The binder covers a mostly helical surface of an acyl-CoA dehydrogenase/oxidase C-terminal domain-containing protein from Actinomycetes. There, a short loop joins two helices that carry both hydrophobic and charged side chains.

Target sequence: MGLHAIPTTSAFWDDAPLATDRLIGAEGQGLQIAFSALDSGRLGVAACATGLAQAALDAATAYPHERTTFGRRIIDHQGLGFLLADMAAAVDSARATYVDAARRRDHGRPYTRQASVAKLTATDAAMKVTTDAVQVFGGYGYTRDFPVERYMREAKIMQIFEGTNQIQRLIISRQLAH

Starting binder, a 78-residue minibinder: QLTEKHFAFMAAISQDLAKVEYQLFERAENGDDDPKEIRRLIRREAKKIVKKHGGDPELVKLVTAQFRSAAEALFRDQ

The predicted pose of the binder on its target:
């Protein structure tokens, strides 16, 4: 834990700590990131959920099997492209939100609302993006090598950990009333 | 370390988690914010949940941590 407290917050939160890859040895980093997030509170869960969503997007982008589709199925390419774009937008928005909350914390500014917003949005994004990844792979006959069910379970658990997303909404509401 | 059993357990208790979190919110709204009483409430409810669901006693620490995060956000930050 302490050795993974990186001096630069964006490097720690954005680029998935390389130390966690060594513990699991698997391509899916979501489980290791989830363990690390429990030690870092709401912002740690936000970073973990964003990383899980990024992993699902990367996996969904790495399988361009539809390029072998005969007849130039532009409709199929456009539909896939729009789904991937929506996934990327969710990931990028979640990352920007938790990085801002982490920056506020690091500068000693109040950040209670921002931390709850970041946790809420990142874990909802992770659930959406992992679900959308299933649709991408459903078009190919779902492969055993992509652990989408595990990713979806991990996304769901992050909606529960460090306060359920219900309490995040209550915390935000209380902050807005003041 | 967290395992698949821990994830399954946390998912199974999510309704009980939400109920206790709502109690913490109500206490915050009512100004009932004595730190010692909040810590006692959290530990007691965590133990009840783990026992109710047949969980390993070691899980009390995990559940307690969930309520501690919510309490910190409700009672300490302005």
């Amino acid at each position: 834990m302490g050795l993974h407290a990186i001096p630069t917050t964006s490097a720690f939160w954005d680029d998935a700590p390389l130390a966690t890859d060594r513990l699991i040895g698997a391509e899916g980093q979501g489980l290791q990131i989830a363990f690390s997030a429990l030690d870092s509170g709401r912002l740690g869960v936000a970073a973990c959920a964003t990383g899980l969503a990024q992993a699902a997007l990367d996996a969904a982008t790495a399988y361009p099997h539809e390029r072998t589709t005969f007849g130039r199925r532009i409709i199929d390419h456009q539909g896939l492209g729009f789904l991937l774009a929506d996934m990327a937008a969710a990931v990028d928005s979640a990352r920007a939100t938790y990085v801002d909350a982490a920056r506020r914390r690091d500068h000693g500014r109040p950040y209670t609302r921002q931390a709850s917003v970041a946790k809420l949005t990142a874990t909802d994004a992770a659930m959406k993006v992992t679900t959308d990844a299933v649709q991408v792979f459903g078009g190919y006959g779902y492969t055993r090598d992509f652990p989408v069910e595990r990713y979806m379970r991990e996304a769901k658990i992050m909606q529960i950990f460090e306060g359920t997303n219900q309490i995040q909404r209550l915390i935000i509401s209380r902050q807005l009333a003041h | 370390q967290l395992t698949e059993k821990h994830f399954a357990f946390m998912a199974a208790i999510s309704q009980d988690l939400a109920k206790v979190e709502y109690q913490l919110f109500e206490r915050a709204e009512n100004g009932d914010d004595d730190p010692k009483e909040i810590r006692r409430l959290i530990r007691r409810e965590a133990k009840k949940i783990v026992k109710k669901h047949g969980g390993d006693p070691e899980l009390v620490k995990l559940v307690t941590a969930q309520f501690r995060s919510a309490a910190e956000a409700l009672f300490r930050d302005q």

Binder helices 1 and 3 lie against the target's Arg153 to Arg174 stretch, including the loop from Phe161 to Thr164. All structures, and all verdicts on whether binding rises, falls or holds, are computed rather than measured. Each variant is built from and compared with the reference, the best design so far. Residues belong to the binder unless assigned to the target.

## Positions 11, 14 and 62

Ala11 to Val, Ser14 to Asp and Leu62 to Glu leave predicted affinity about level, so the reference stands. Asp14 still packs against target Ile160 and adds a salt bridge to target Lys156, while Val11 and Glu62 make little or no contact. The pose shifts and Ser69 stops packing on target Glu162, which may offset the new charge pair.

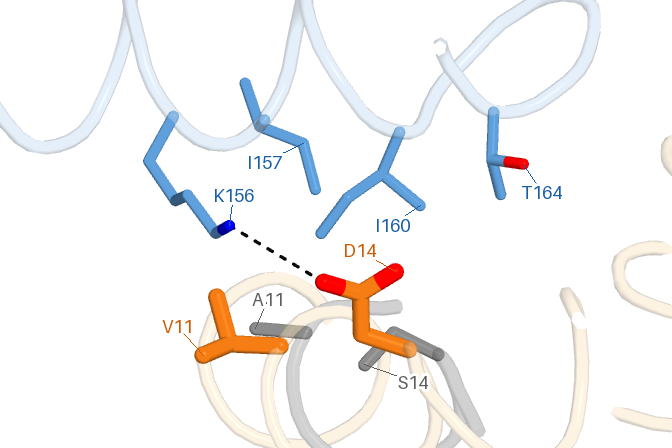
Ser14 to Asp and Ala11 to Val near target Lys156, Ile157 and Ile160, with old side chains gray, new ones orange and target residues blue. The close-ups each come from a single predicted structure, whose polar contacts are dashed; the text counts only contacts that most of the models share.

## Positions 4, 7 and 28

Glu4 to Phe, Phe7 to Glu and Ala28 to Tyr are predicted to weaken binding and are dropped. In the reference, Glu4 pairs with target Arg153, and Phe7 lies against target Glu154 and Ile157. A carboxylate at 7 plausibly suits neither neighbor, but the variant has no reliable pose in which to check this.

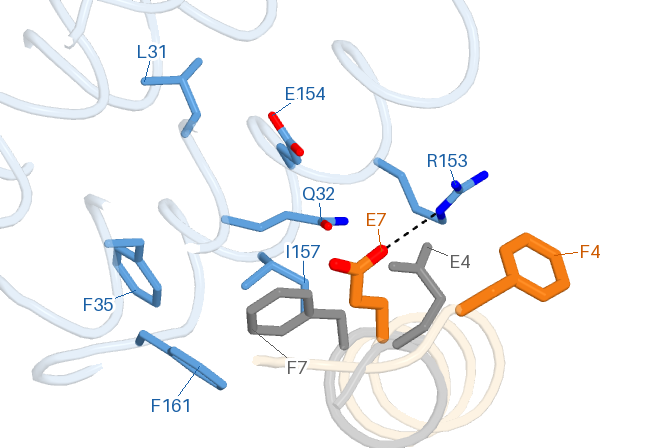
Phe7 to Glu and Glu4 to Phe, with target Arg153, Glu154 and Ile157.

## Position 70

With Ala70 to Leu, the binder is expected to bind worse, and alanine stays. Both side chains touch target Ile167, but with leucine the pose moves. Phe25 gains contacts, while Ser69 and Ala73 lose their packing on target Glu162 and Ile171. The larger side chain probably pushes helix 3 out of place.

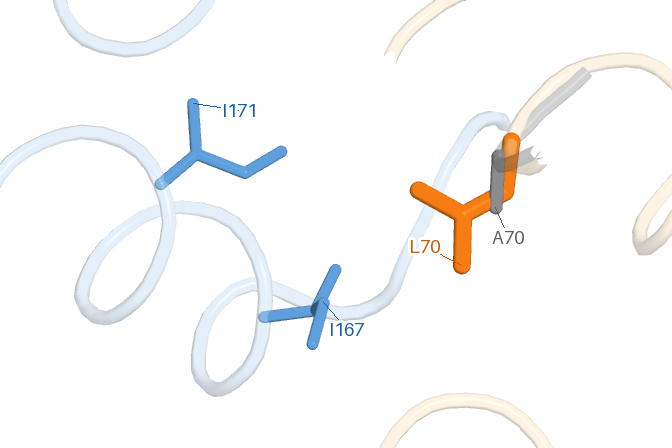
Ala70 to Leu beside target Ile167 and Ile171, with the old binder laid onto the new pose.

## Position 18

Ala18 to Glu raises predicted affinity and enters the reference. Alanine only grazes target Gln166, whereas glutamate packs against both it and target Thr164. In the adjusted pose, Ala28 meets target Arg174, and Gln66 hydrogen-bonds to the backbone of target Ile160. A longer polar side chain appears to fill unused space beside polar neighbors.

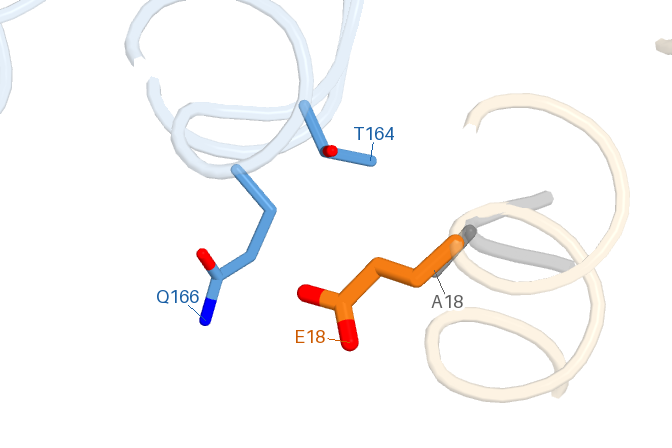
Ala18 to Glu beside target Thr164 and Gln166.

## Positions 66, 72 and 73

Gln66 to Asn, Glu72 to Ala and Ala73 to Gln are predicted to strengthen binding, and all three carry forward. Asn66 hydrogen-bonds to the target backbone at Gly163, as well as at Ile160 and Glu162. Gln73 keeps alanine's contact with target Ile171, adds packing on target Arg42 and Ile167, and hydrogen-bonds to target Gln168 and the Glu162 backbone. Position 72 stays out of contact.

Amides both donate and accept hydrogen bonds, which suits an exposed loop. These gains seem to outweigh contacts lost at Phe7 and Ala28, though no single substitution can be credited.

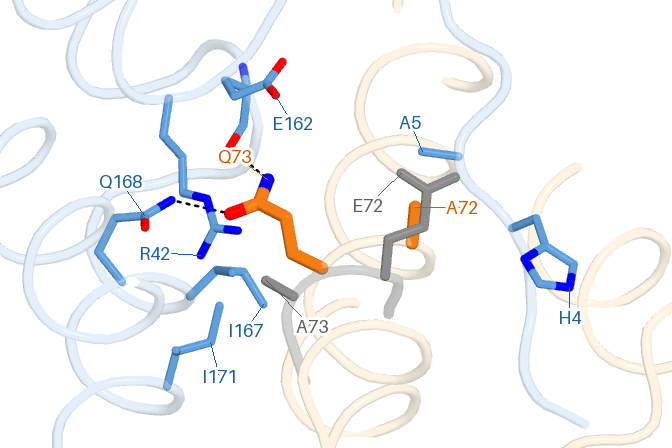
Ala73 to Gln and Glu72 to Ala, with target Arg42, Glu162, Gln168 and Ile171.

## Positions 25, 33 and 38

The variant with Phe25 to Val, Asp33 to Leu and Ile38 to Val is expected to bind far worse and is discarded. Val25 still reaches target Leu170 but offers less surface, and Glu29 loses its salt bridge to target Arg174. Positions 33 and 38 lie off the interface, though they could affect the fold.

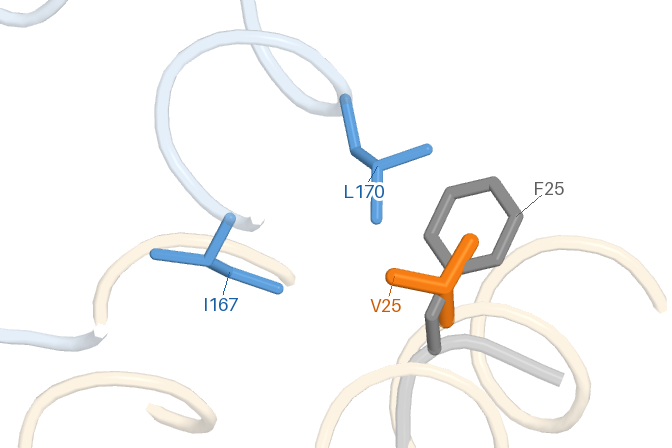
Phe25 to Val near target Ile167 and Leu170.

## Position 76

Arg76 to Gly leaves predicted affinity much the same and is not kept. Arginine has no lasting target contact, and glycine only brushes target Phe35 as the pose shifts.

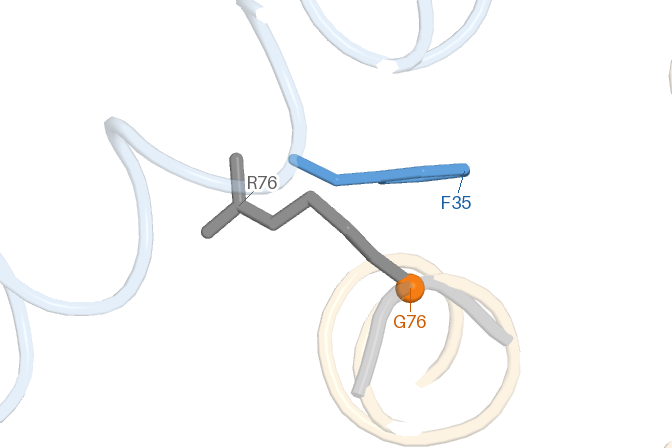
Arg76 to Gly near target Phe35, with the old binder laid onto the new pose.

## Positions 1, 4 and 71

Gln1 to Asp, Glu4 to Leu and Ala71 to Leu are predicted to weaken binding sharply and are set aside. Leu4 packs against target Arg153 in place of the salt bridge. The other two make no steady contact, but the pose moves, so the loss cannot be pinned on position 4.

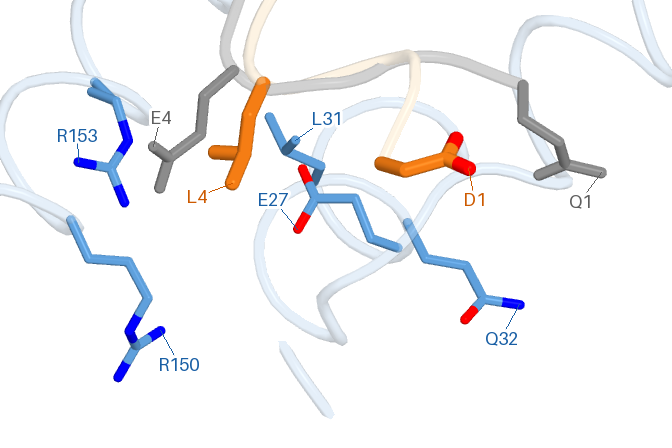
Glu4 to Leu and Gln1 to Asp, with target Arg150 and Arg153.

## Position 12

With Ala12 to Lys, the binder is expected to bind about as well, and the reference stands. Neither residue engages the target, which probably explains the tolerance.

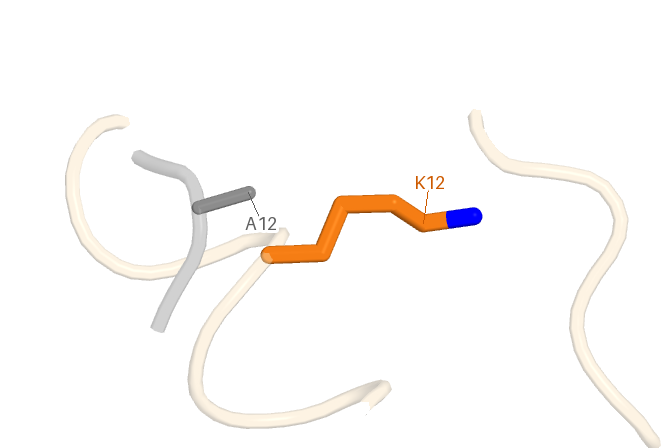
Ala12 to Lys, with no target residue close enough to draw.

## Positions 4, 7 and 14

Glu4 to Arg, Phe7 to Met and Ser14 to Glu raise predicted affinity, giving a new reference. Flexible Met7 keeps the contact with target Ile157 and also reaches target Arg153. Glu14 packs on target Ile160, which serine only grazed, and forms a salt bridge with target Lys156.

Arg4 packs against target Arg153 despite their like charges, so the original salt bridge is dispensable in this combination. Asp14 also paired with target Lys156 without a net gain, so that pairing alone may not explain the improvement.

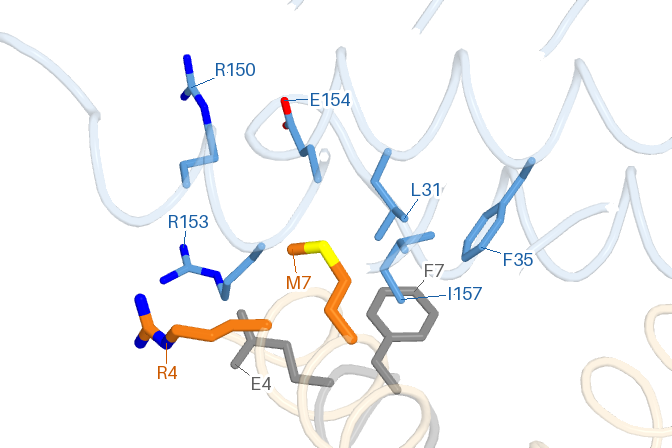
Phe7 to Met and Glu4 to Arg, with target Arg153, Glu154 and Ile157.

## Positions 22, 28 and 70

Tyr22 to Glu, Ala28 to Ser and Ala70 to Val are predicted to leave binding about unchanged and are not adopted. Glu22 trades packing on target Leu170 for a hydrogen bond to target Gln166, and Ser28 bonds to target Arg174. Val70 loosens the contact with target Ile167. Elsewhere, Leu2 and Phe25 gain contacts while Leu17, Glu18 and Asn66 lose some, in an apparently even exchange.

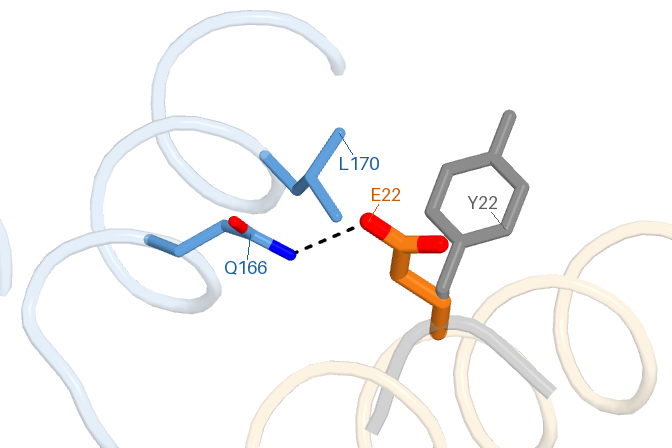
Tyr22 to Glu near target Gln166 and Leu170.

## Positions 21, 66 and 68

The variant with Glu21 to Tyr, Asn66 to Lys and Arg68 to Met is expected to bind far worse and is dropped. Tyr21 still packs on the target but loses both hydrogen bonds to its Thr164. Lys66 stays against target Phe161 but gives up all its backbone bonds, and Met68 hardly makes contact. Packing seems a poor replacement for this polar network.

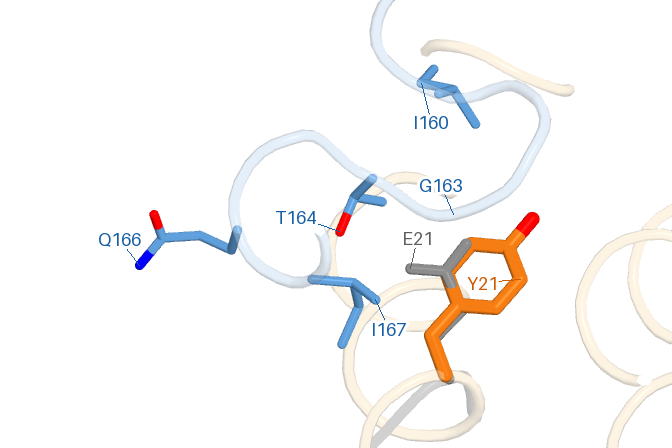
Glu21 to Tyr beside target Gly163, Thr164 and Ile167.

## Position 32

Asp32 to Arg leaves predicted affinity about level and is not kept. This loop position has no steady target contact with either charge.

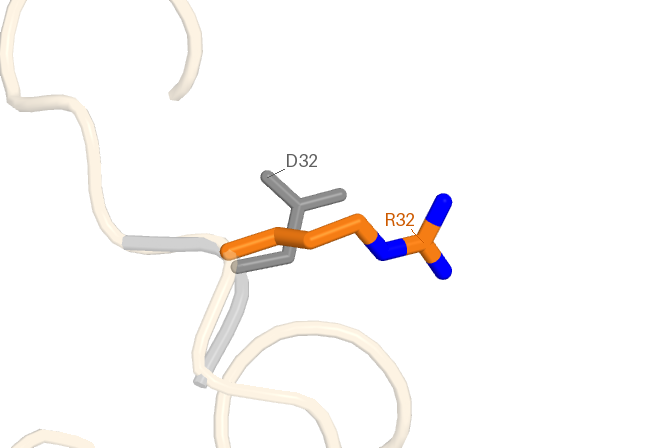
Asp32 to Arg, with no target residue close enough to draw.

## Positions 10, 65 and 75

Met10 to Arg, Ala65 to Lys and Phe75 to Trp are predicted to weaken binding greatly and are discarded. Arg10 keeps methionine's contacts with target Ile157 and Phe161, but placing a charge on this hydrophobic patch is probably costly. Lys65 meets target Pro17, and Trp75 makes no steady contact. Arg4 also stops packing on target Arg153, and Asn66 loses its bond to target Ile160.

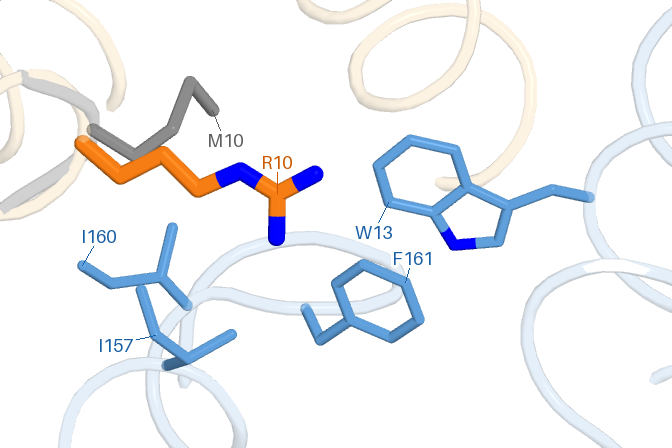
Met10 to Arg against target Ile157 and Phe161, with the old binder laid onto the new pose.

## Positions 21, 72 and 73

With Glu21 to Lys, Ala72 to Tyr and Gln73 to Asn, the binder is expected to bind far worse, and the reference stands. No dependable pose emerges. Lysine cannot accept the hydrogen bonds that glutamate takes from target Thr164, and the shorter Asn73 may fall short of target Glu162 and Gln168.

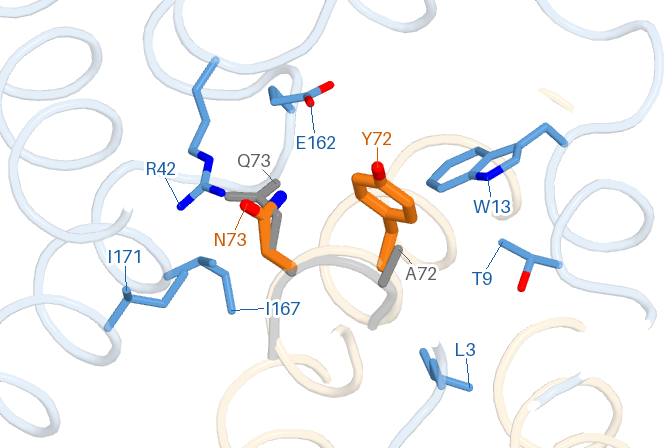
Gln73 to Asn and Ala72 to Tyr near target Arg42, Glu162 and Ile171, with the variant laid onto the earlier pose.

## Positions 35, 71 and 78

Pro35 to Ile, Ala71 to Asp and Gln78 to Asp lower predicted affinity steeply and are set aside. Of the three, only Gln78 touched the target, and only faintly. Gln73 switches a hydrogen bond from target Gln168 to target Arg42, but the contacts do not explain so large a loss.

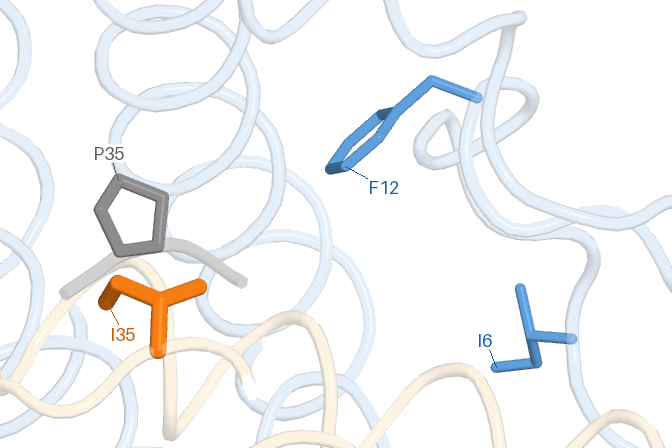
Pro35 to Ile, with target Ile6 and Phe12.

## Positions 21, 29 and 62

Glu21 to Asp, Glu29 to Leu and Leu62 to Arg are predicted to weaken binding and are not kept. The shorter Asp21 bonds to the side chain of target Thr164 but no longer to its backbone. Leu29 forfeits the salt bridge to target Arg174, while Arg62 packs on target Phe161 as leucine did. Either lost polar contact could contribute.

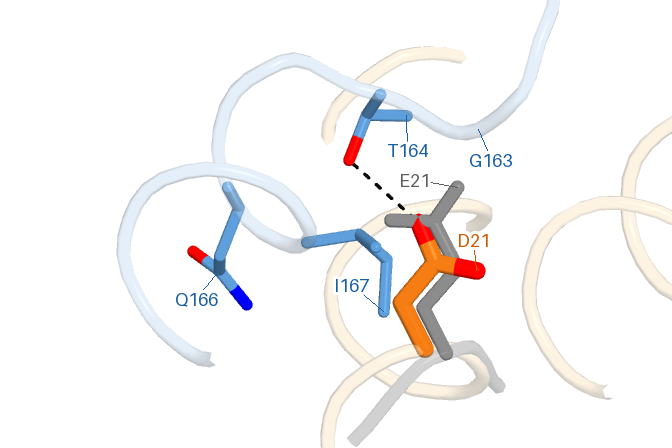
Glu21 to Asp beside target Thr164 and Ile167.

## What the target favors

The best design carries Arg4, Met7, Glu14, Glu18, Asn66, Ala72 and Gln73. It is predicted to bind far better than the start, with a confidently modelled interface.

Final sequence: QLTRKHMAFMAAIEQDLEKVEYQLFERAENGDDDPKEIRRLIRREAKKIVKKHGGDPELVKLVTANFRSAAAQLFRDQ

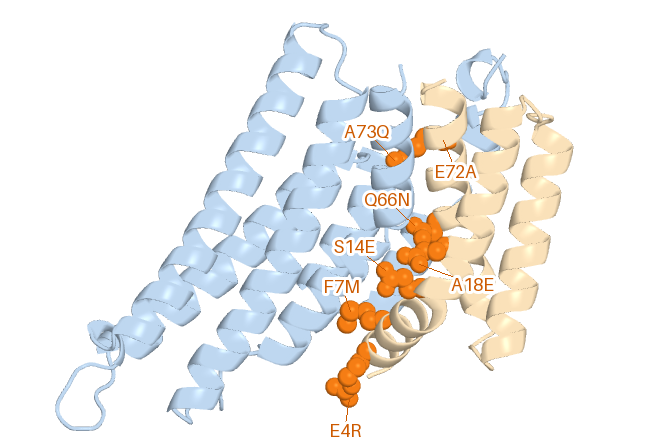
The final complex, with the target pale blue, the binder pale orange and side chains that differ from the start as orange spheres.

The predictions favor polar side chains of the right length around the target's loop: Glu18 and Glu21 at its Thr164, and the amides Asn66 and Gln73 along its backbone. On either side, they favor hydrophobic cover, with Met7 and Met10 on target Ile157, Phe25 on target Leu170 and a small Ala70 against target Ile167. Glu14 and Glu29 complement target Lys156 and Arg174, whereas positions 12, 32 and 76 tolerate the changes tried.

The predictions argue against leucine at 70 and, less firmly because other substitutions came along, against replacing Glu21, putting charge at 7 or 10, shrinking Phe25, or abandoning the amide hydrogen bonds at 66 and 73.